# An antibody Fv against Ribonuclease PH, mutation by mutation

Our starting design was an antibody Fv, modelled with loops from both VH and VL gathered around the end of a helix and the adjoining loop of Ribonuclease PH. Every structure and outcome here came from computation, and none was measured in an experiment.

Target sequence: MKRTAVLRRLRRAARDAGVSYDVVELTNHTGVVVGGVRSTLGRHTEIDDVTVRKFFDQYATVLGKGWWR

Starting design: VH: QVQLQQPGAELVKPGASVKLSCKASGYTFTRYGMHWVKQRPGRGLEWIGRILPQNGATAYNEKFKSKATLTVDKPSSTAYMALSSLTSADSAVYYCARNGTIGDASYFYWGQGTTLTVSS VL: QAVVTQESALTTSPGETVTLTCRSSTGAVTEAHFANWVQEKPDHLFTGLIGGTSDRTPGVPARFSGSLIGDKAALTITGGQTEDEAIYFCALAQGNLWVFGGGTKLTVL

Numbering is sequential along each chain, and antibody residues carry VH or VL. CDR-H1 met target D16 in the helix, while CDR-H2 reached target A17, L63 and G64. CDR-H3 lay beside target R15 and D16, and VL followed the target from G18 to D22. Each mutant was compared with the best design up to that point, which we'll call the working design.

## VH R50K and N55K

Let's begin in CDR-H2, where VH R50 hydrogen-bonded to the backbone of target A17, and VH N55 bonded to that of target L63 while resting on G64. Both became lysine.

This was expected to hurt badly. No reliable pose emerged, but lysine's single amino group may have reproduced neither bonding geometry.

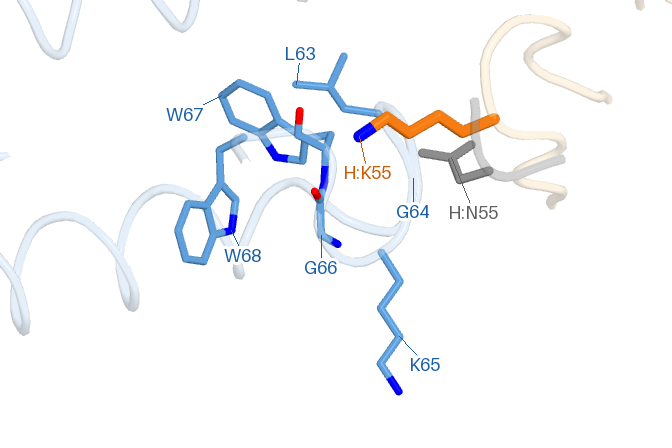
VH N55K near target L63, G64 and W67, with the old side chain gray, the new one orange and the target blue. In every panel, a dashed line is a polar contact in that particular model; the discussion ignores those that don't recur across predictions.

## VH Y32S and R50I

The next mutant put serine in place of VH Y32, which lay against target D16, and isoleucine in place of VH R50, the partner of target A17.

The pair was expected to hurt a great deal, and its placement was uncertain. Isoleucine's side chain cannot hydrogen-bond and serine covers little surface, so either could have been responsible.

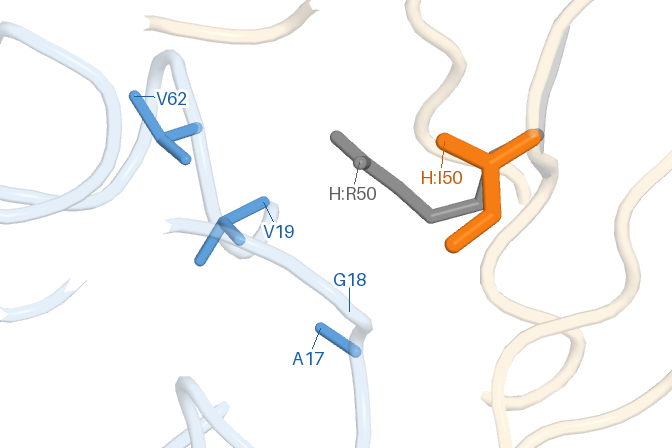
VH R50I overlaid on the earlier pose, near target A17, G18 and V19.

## VH D104F and VL W98T

VH D104, which grazed target R15, became phenylalanine. VL W98, which covered target G18 and bonded to its backbone, became threonine.

These mutations were expected to hurt, and they left no dependable structure. Glycine exposes backbone to a flat ring such as tryptophan's, and threonine was probably too short to substitute. A negative charge near the target's arginines also disappeared.

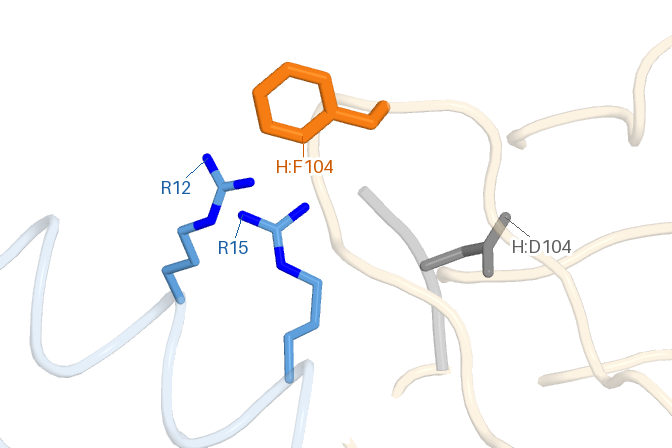
VH D104F overlaid on the earlier pose, beside target R12 and R15.

## VH Y32W and N99L

Both VH Y32 and VH N99 leaned on target D16. Here they became tryptophan and leucine.

The combination was expected to hurt. Its contacts could not be established, though a larger ring and a lost amide may have suited the charged aspartate poorly.

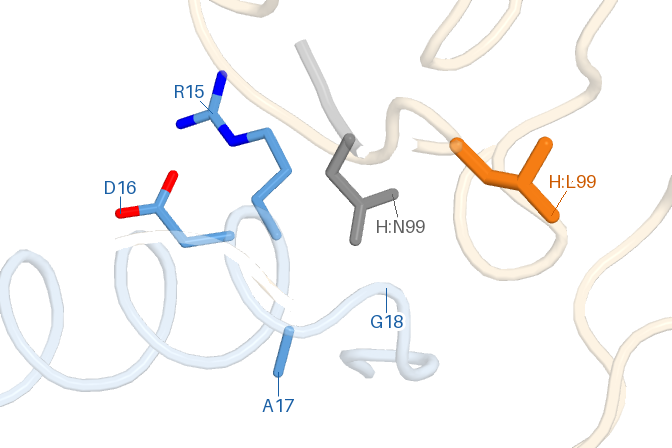
VH N99L overlaid on the earlier pose, with target R15 through G18.

## VH N55D and G100D

Now aspartate replaced both VH N55, bonded to the backbone of target L63, and VH G100, at the fringe of target D16.

That was expected to hurt severely. Lacking a trustworthy pose, we can only reason from chemistry: aspartate cannot donate a hydrogen bond as asparagine does, and an acid near target D16 might be repelled.

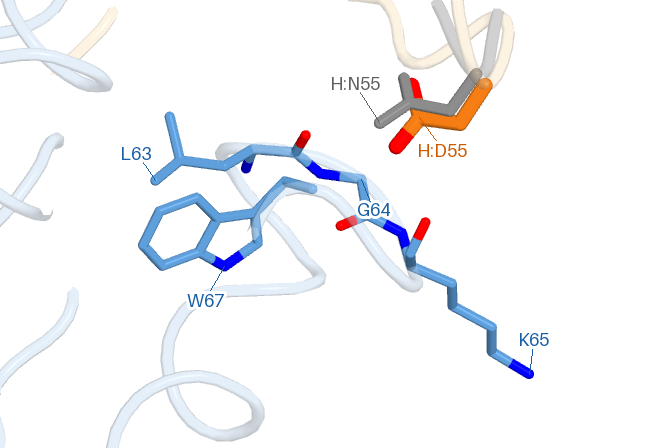
VH N55D overlaid on the earlier pose, near target L63, G64 and K65.

## VL A32D and F34E

Over in CDR-L1, VL A32 touched target D22, and VL F34 lay across target V19, S20 and Y21. They became aspartate and glutamate.

The two acids were expected to hurt greatly, and the mutant could not be placed with confidence. Plausibly, one faced a like charge while the other gave up nonpolar packing.

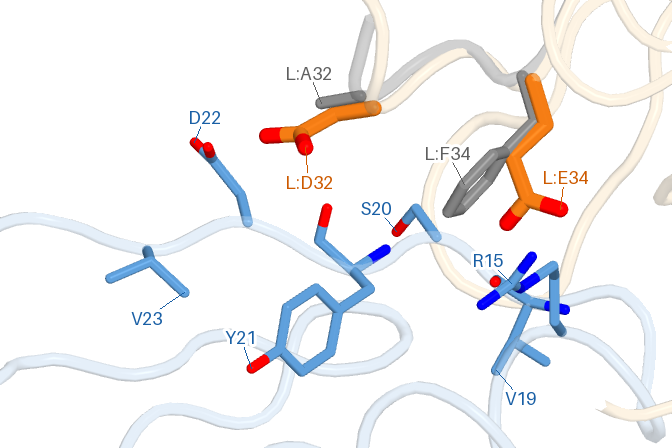
VL F34E and A32D overlaid on the earlier pose, along target V19 through V23.

## VL N96L

VL N96 only brushed target V19, G35 and V62. It was changed to leucine.

This single mutation was expected to hurt. No firm pose resulted, and such faint starting contacts did not explain the loss.

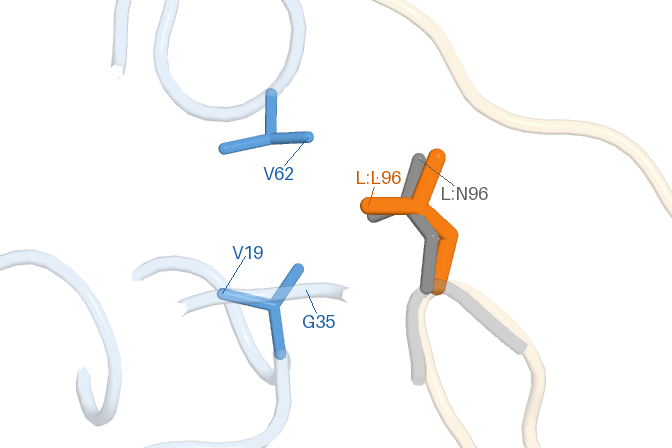
VL N96L among target V19, G35 and V62.

## VH L52Y and VL N96Q

VH L52, nestled against target A17 and L63, became tyrosine. VL N96, near target V19, G35 and V62, lengthened to glutamine.

Together they were expected to hurt. The geometry remained unresolved; a rigid ring may have fitted poorly, or the longer amide may have been misplaced.

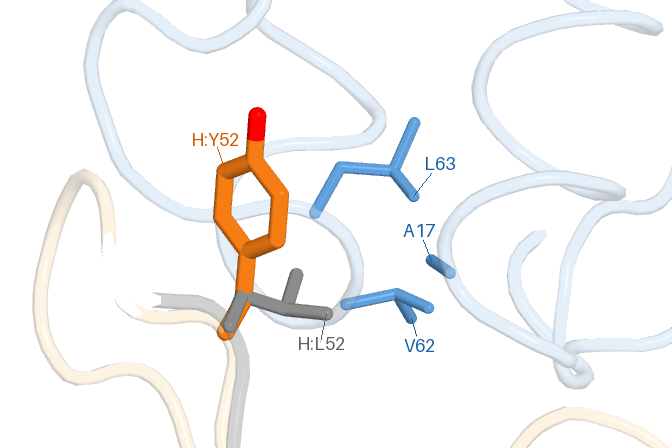
VH L52Y overlaid on the earlier pose, near target A17, V62 and L63.

## VL F34M

Next, methionine replaced VL F34, the ring spanning target V19, S20 and Y21.

This was expected to help greatly, and the mutant became the working design. VL M34 kept target V19 and S20, left Y21, and reached R15 and G18. Elsewhere, VH T101 settled against target D16, and VH D104 formed a salt bridge with target R11. The bond from VH G103 to target R15 was lost, as was the backbone-to-backbone bond between VL G95 and target S20. A flexible but still nonpolar side chain probably let the Fv seat better against the helix.

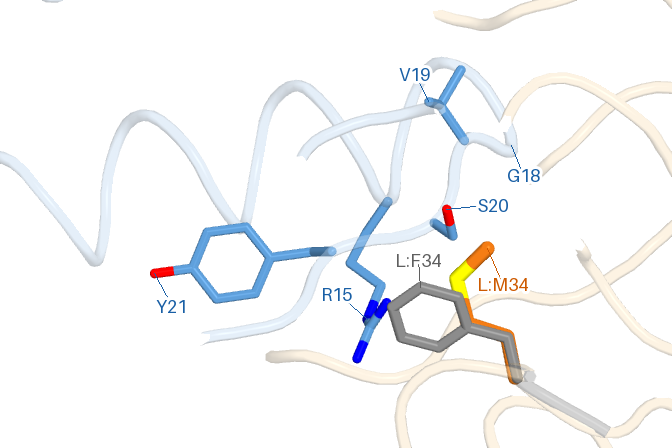
VL F34M with target R15 and G18 through Y21.

## VH R31L and VL G95R

VH R31 formed a salt bridge with target D16, and the backbone of VL G95 still made a hydrogen bond to target S20. They became leucine and arginine, respectively.

The mutations were expected to hurt substantially, with no convincing pose to inspect. Leucine could not keep the salt bridge, and arginine may have crowded a close backbone approach.

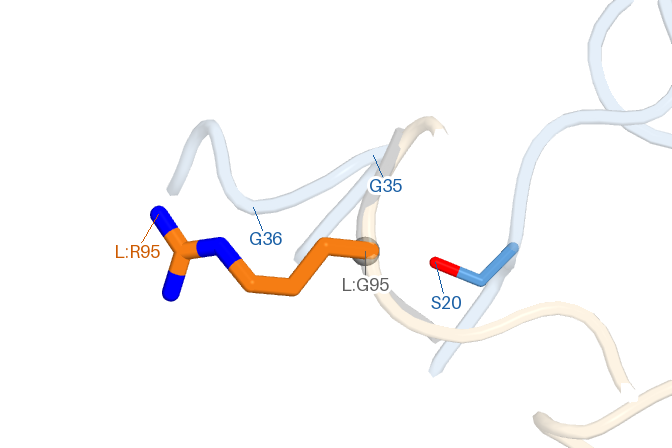
VL G95R near target S20, G35 and G36.

## VH L52I and S106V

Here VH L52, against target A17 and L63, became isoleucine. VH S106, bonded to the backbone of target R15, became valine.

The pair was expected to help, so both joined VL F34M in the working design. VH I52 kept the same partners, while VH V106 traded the hydrogen bond for packing against target R15. VH N99 picked up a bond to that backbone, and VH T101 lost its hold on target D16. The branched side chains may have fitted more snugly, but neither was tested alone.

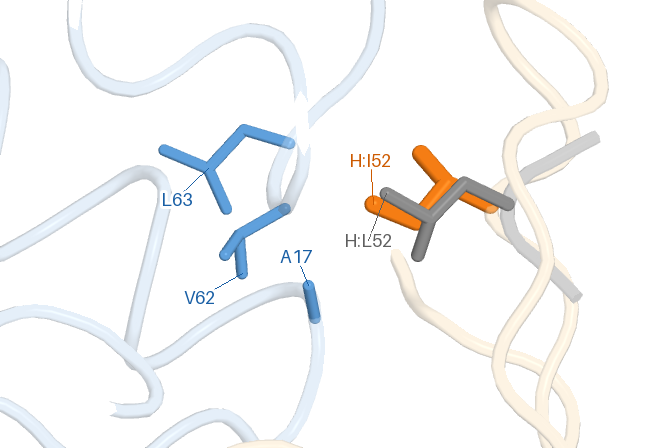
VH L52I beside target A17, V62 and L63.

## VH N55R and T101A

Arginine replaced VH N55, still engaging target L63 and G64, and alanine replaced VH T101, which rested on target R15.

This mutant's changes were expected to hurt. VH R55 bonded to the backbone of target G66 instead, and VH A101 touched target D16. Arginine perhaps overshot the site that asparagine fitted, although the alanine may also have contributed.

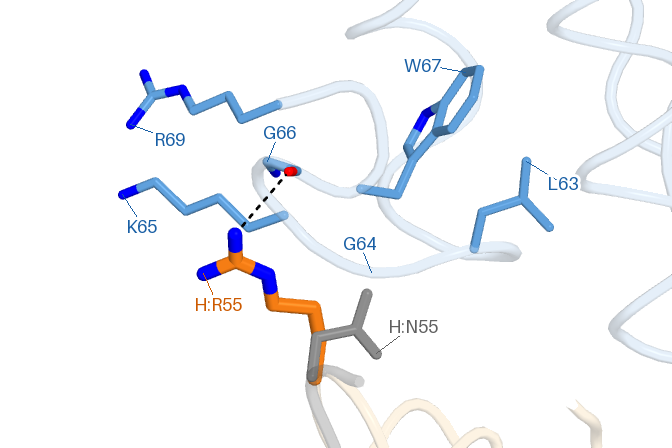
VH N55R near target L63, G64 and G66.

## VH A57V

VH A57 sat just within reach of target V62, L63 and G64. It grew to valine.

The mutation was expected to make little difference and was not kept. Valine pressed against target L63 and G64, and VH R50 gained a bond to the backbone of target G18. Notice that added contacts did not guarantee an improvement.

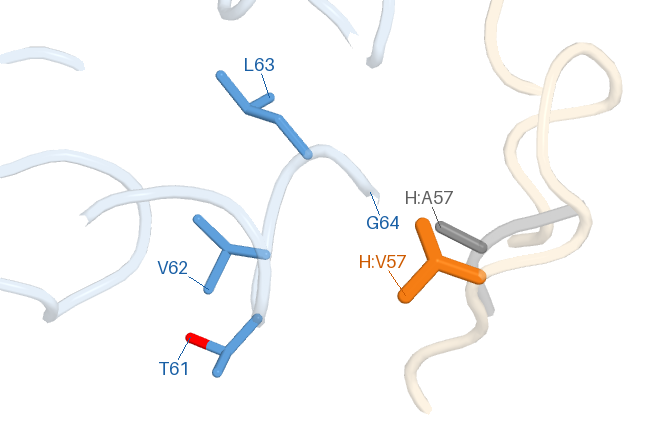
VH A57V alongside target T61 through G64.

## VH N99G and V106A

VH N99 now bonded to the backbones of target R15 and D16 and touched G18, while VH V106 lay on target R15. They became glycine and alanine.

Trimming both was expected to hurt sharply. VH G99 scarcely reached target D16, and VH A106 made no lasting contact. CDR-H3 had probably lost much of its grip on the helix end.

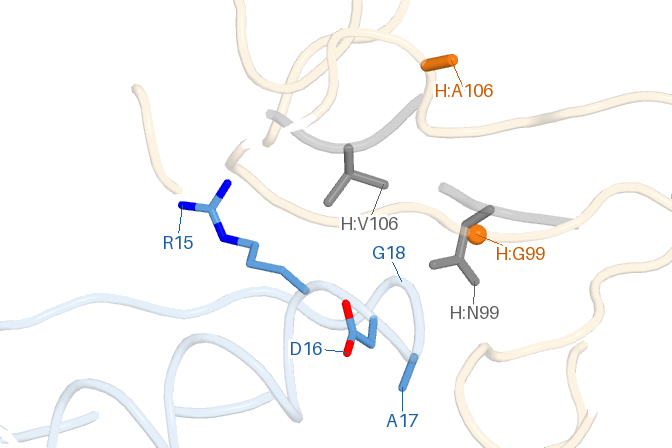
VH N99G and V106A with target R15 through G18.

## VH I52R

VH I52, in contact with target A17 and L63, was changed to arginine.

This was expected neither to help nor to hurt appreciably, so isoleucine stayed. Arginine retained both partners, presumably through its nonpolar stem, and bonded to the backbone of target L63. Meanwhile, VL W98 stopped packing against target G18, possibly offsetting the gain.

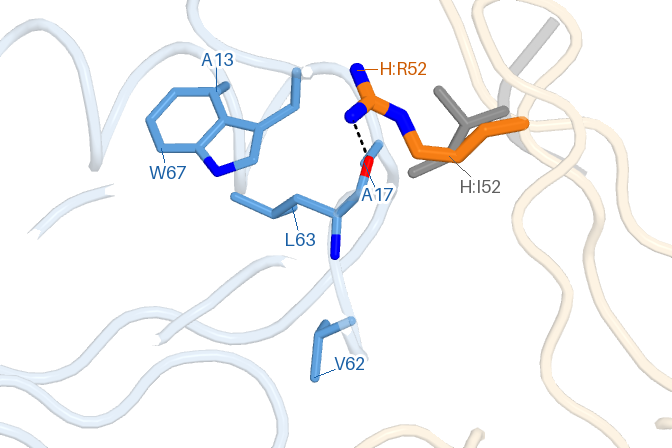
VH I52R near target A17, L63 and W67.

## VH A105S and V106S

VH A105 had no consistent partner, and VH V106 leaned on target R15. Both became serine, restoring the original residue at VH 106.

These mutations were expected to help, and both were kept. VH S105 merely skimmed target R15, whereas VH S106 both lay against it and bonded to its backbone, a bond VH N99 gave up. VH G103 regained its bond to target R15, and VH N99 packed against target D16. The like charge near VH R31 switched from target R12 to R15. Small hydroxyl side chains may have settled the loop around target R15, though their separate shares remained unknown.

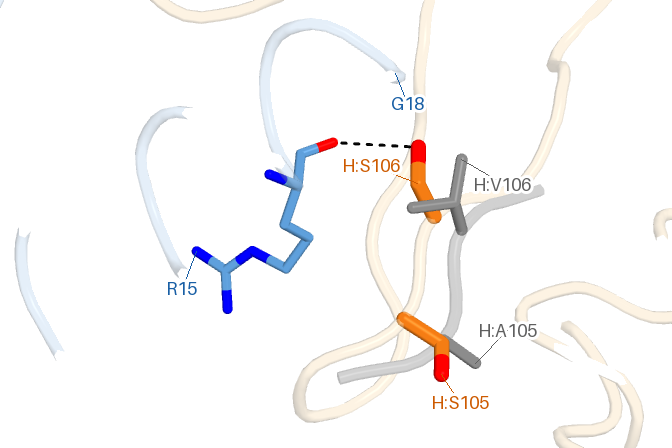
VH V106S and A105S beside target R15 and G18.

## VL F34M with VH L52I and A105S

That last mutant was the best overall. Its net mutations, VL F34M, VH L52I and VH A105S, were together expected to help greatly relative to the start, and its interface was predicted with confidence.

Final design: VH: QVQLQQPGAELVKPGASVKLSCKASGYTFTRYGMHWVKQRPGRGLEWIGRIIPQNGATAYNEKFKSKATLTVDKPSSTAYMALSSLTSADSAVYYCARNGTIGDSSYFYWGQGTTLTVSS VL: QAVVTQESALTTSPGETVTLTCRSSTGAVTEAHMANWVQEKPDHLFTGLIGGTSDRTPGVPARFSGSLIGDKAALTITGGQTEDEAIYFCALAQGNLWVFGGGTKLTVL

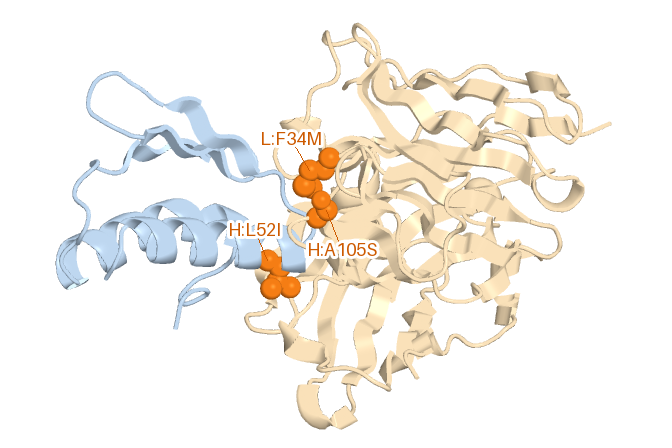
The whole final complex, with the target pale blue, the Fv pale orange and side chains that differ from the start as orange spheres.

So what did this target want? The predictions favored polar partners for its charged helix: VH R31 opposite target D16, VH D104 opposite target R11, and small hydrogen-bonding side chains at VH N99 and S106 for the backbone around the helix end. VH Y32 and the backbone of VH G33 also held target D16.

Along target G18 to S20, they favored flexible, nonpolar methionine at VL 34, the only mutation expected to help on its own, beside the ring of VL W98 and the backbone of VL G95. Target A17 and L63 accepted aliphatic packing from VH 52, even arginine's. Asparagine remained preferred at VH 55 and VL 96, which in the final model bonded to the backbones of target L63 and G35.

The predictions argued against leucine at VL 96. With the caution that these came in pairs, they also disfavored acids at VL 32 and 34, charge at VH 55, trimming VH 99 and 106 to glycine and alanine, and replacing VH R31, VH Y32, VH R50, VL G95 or VL W98.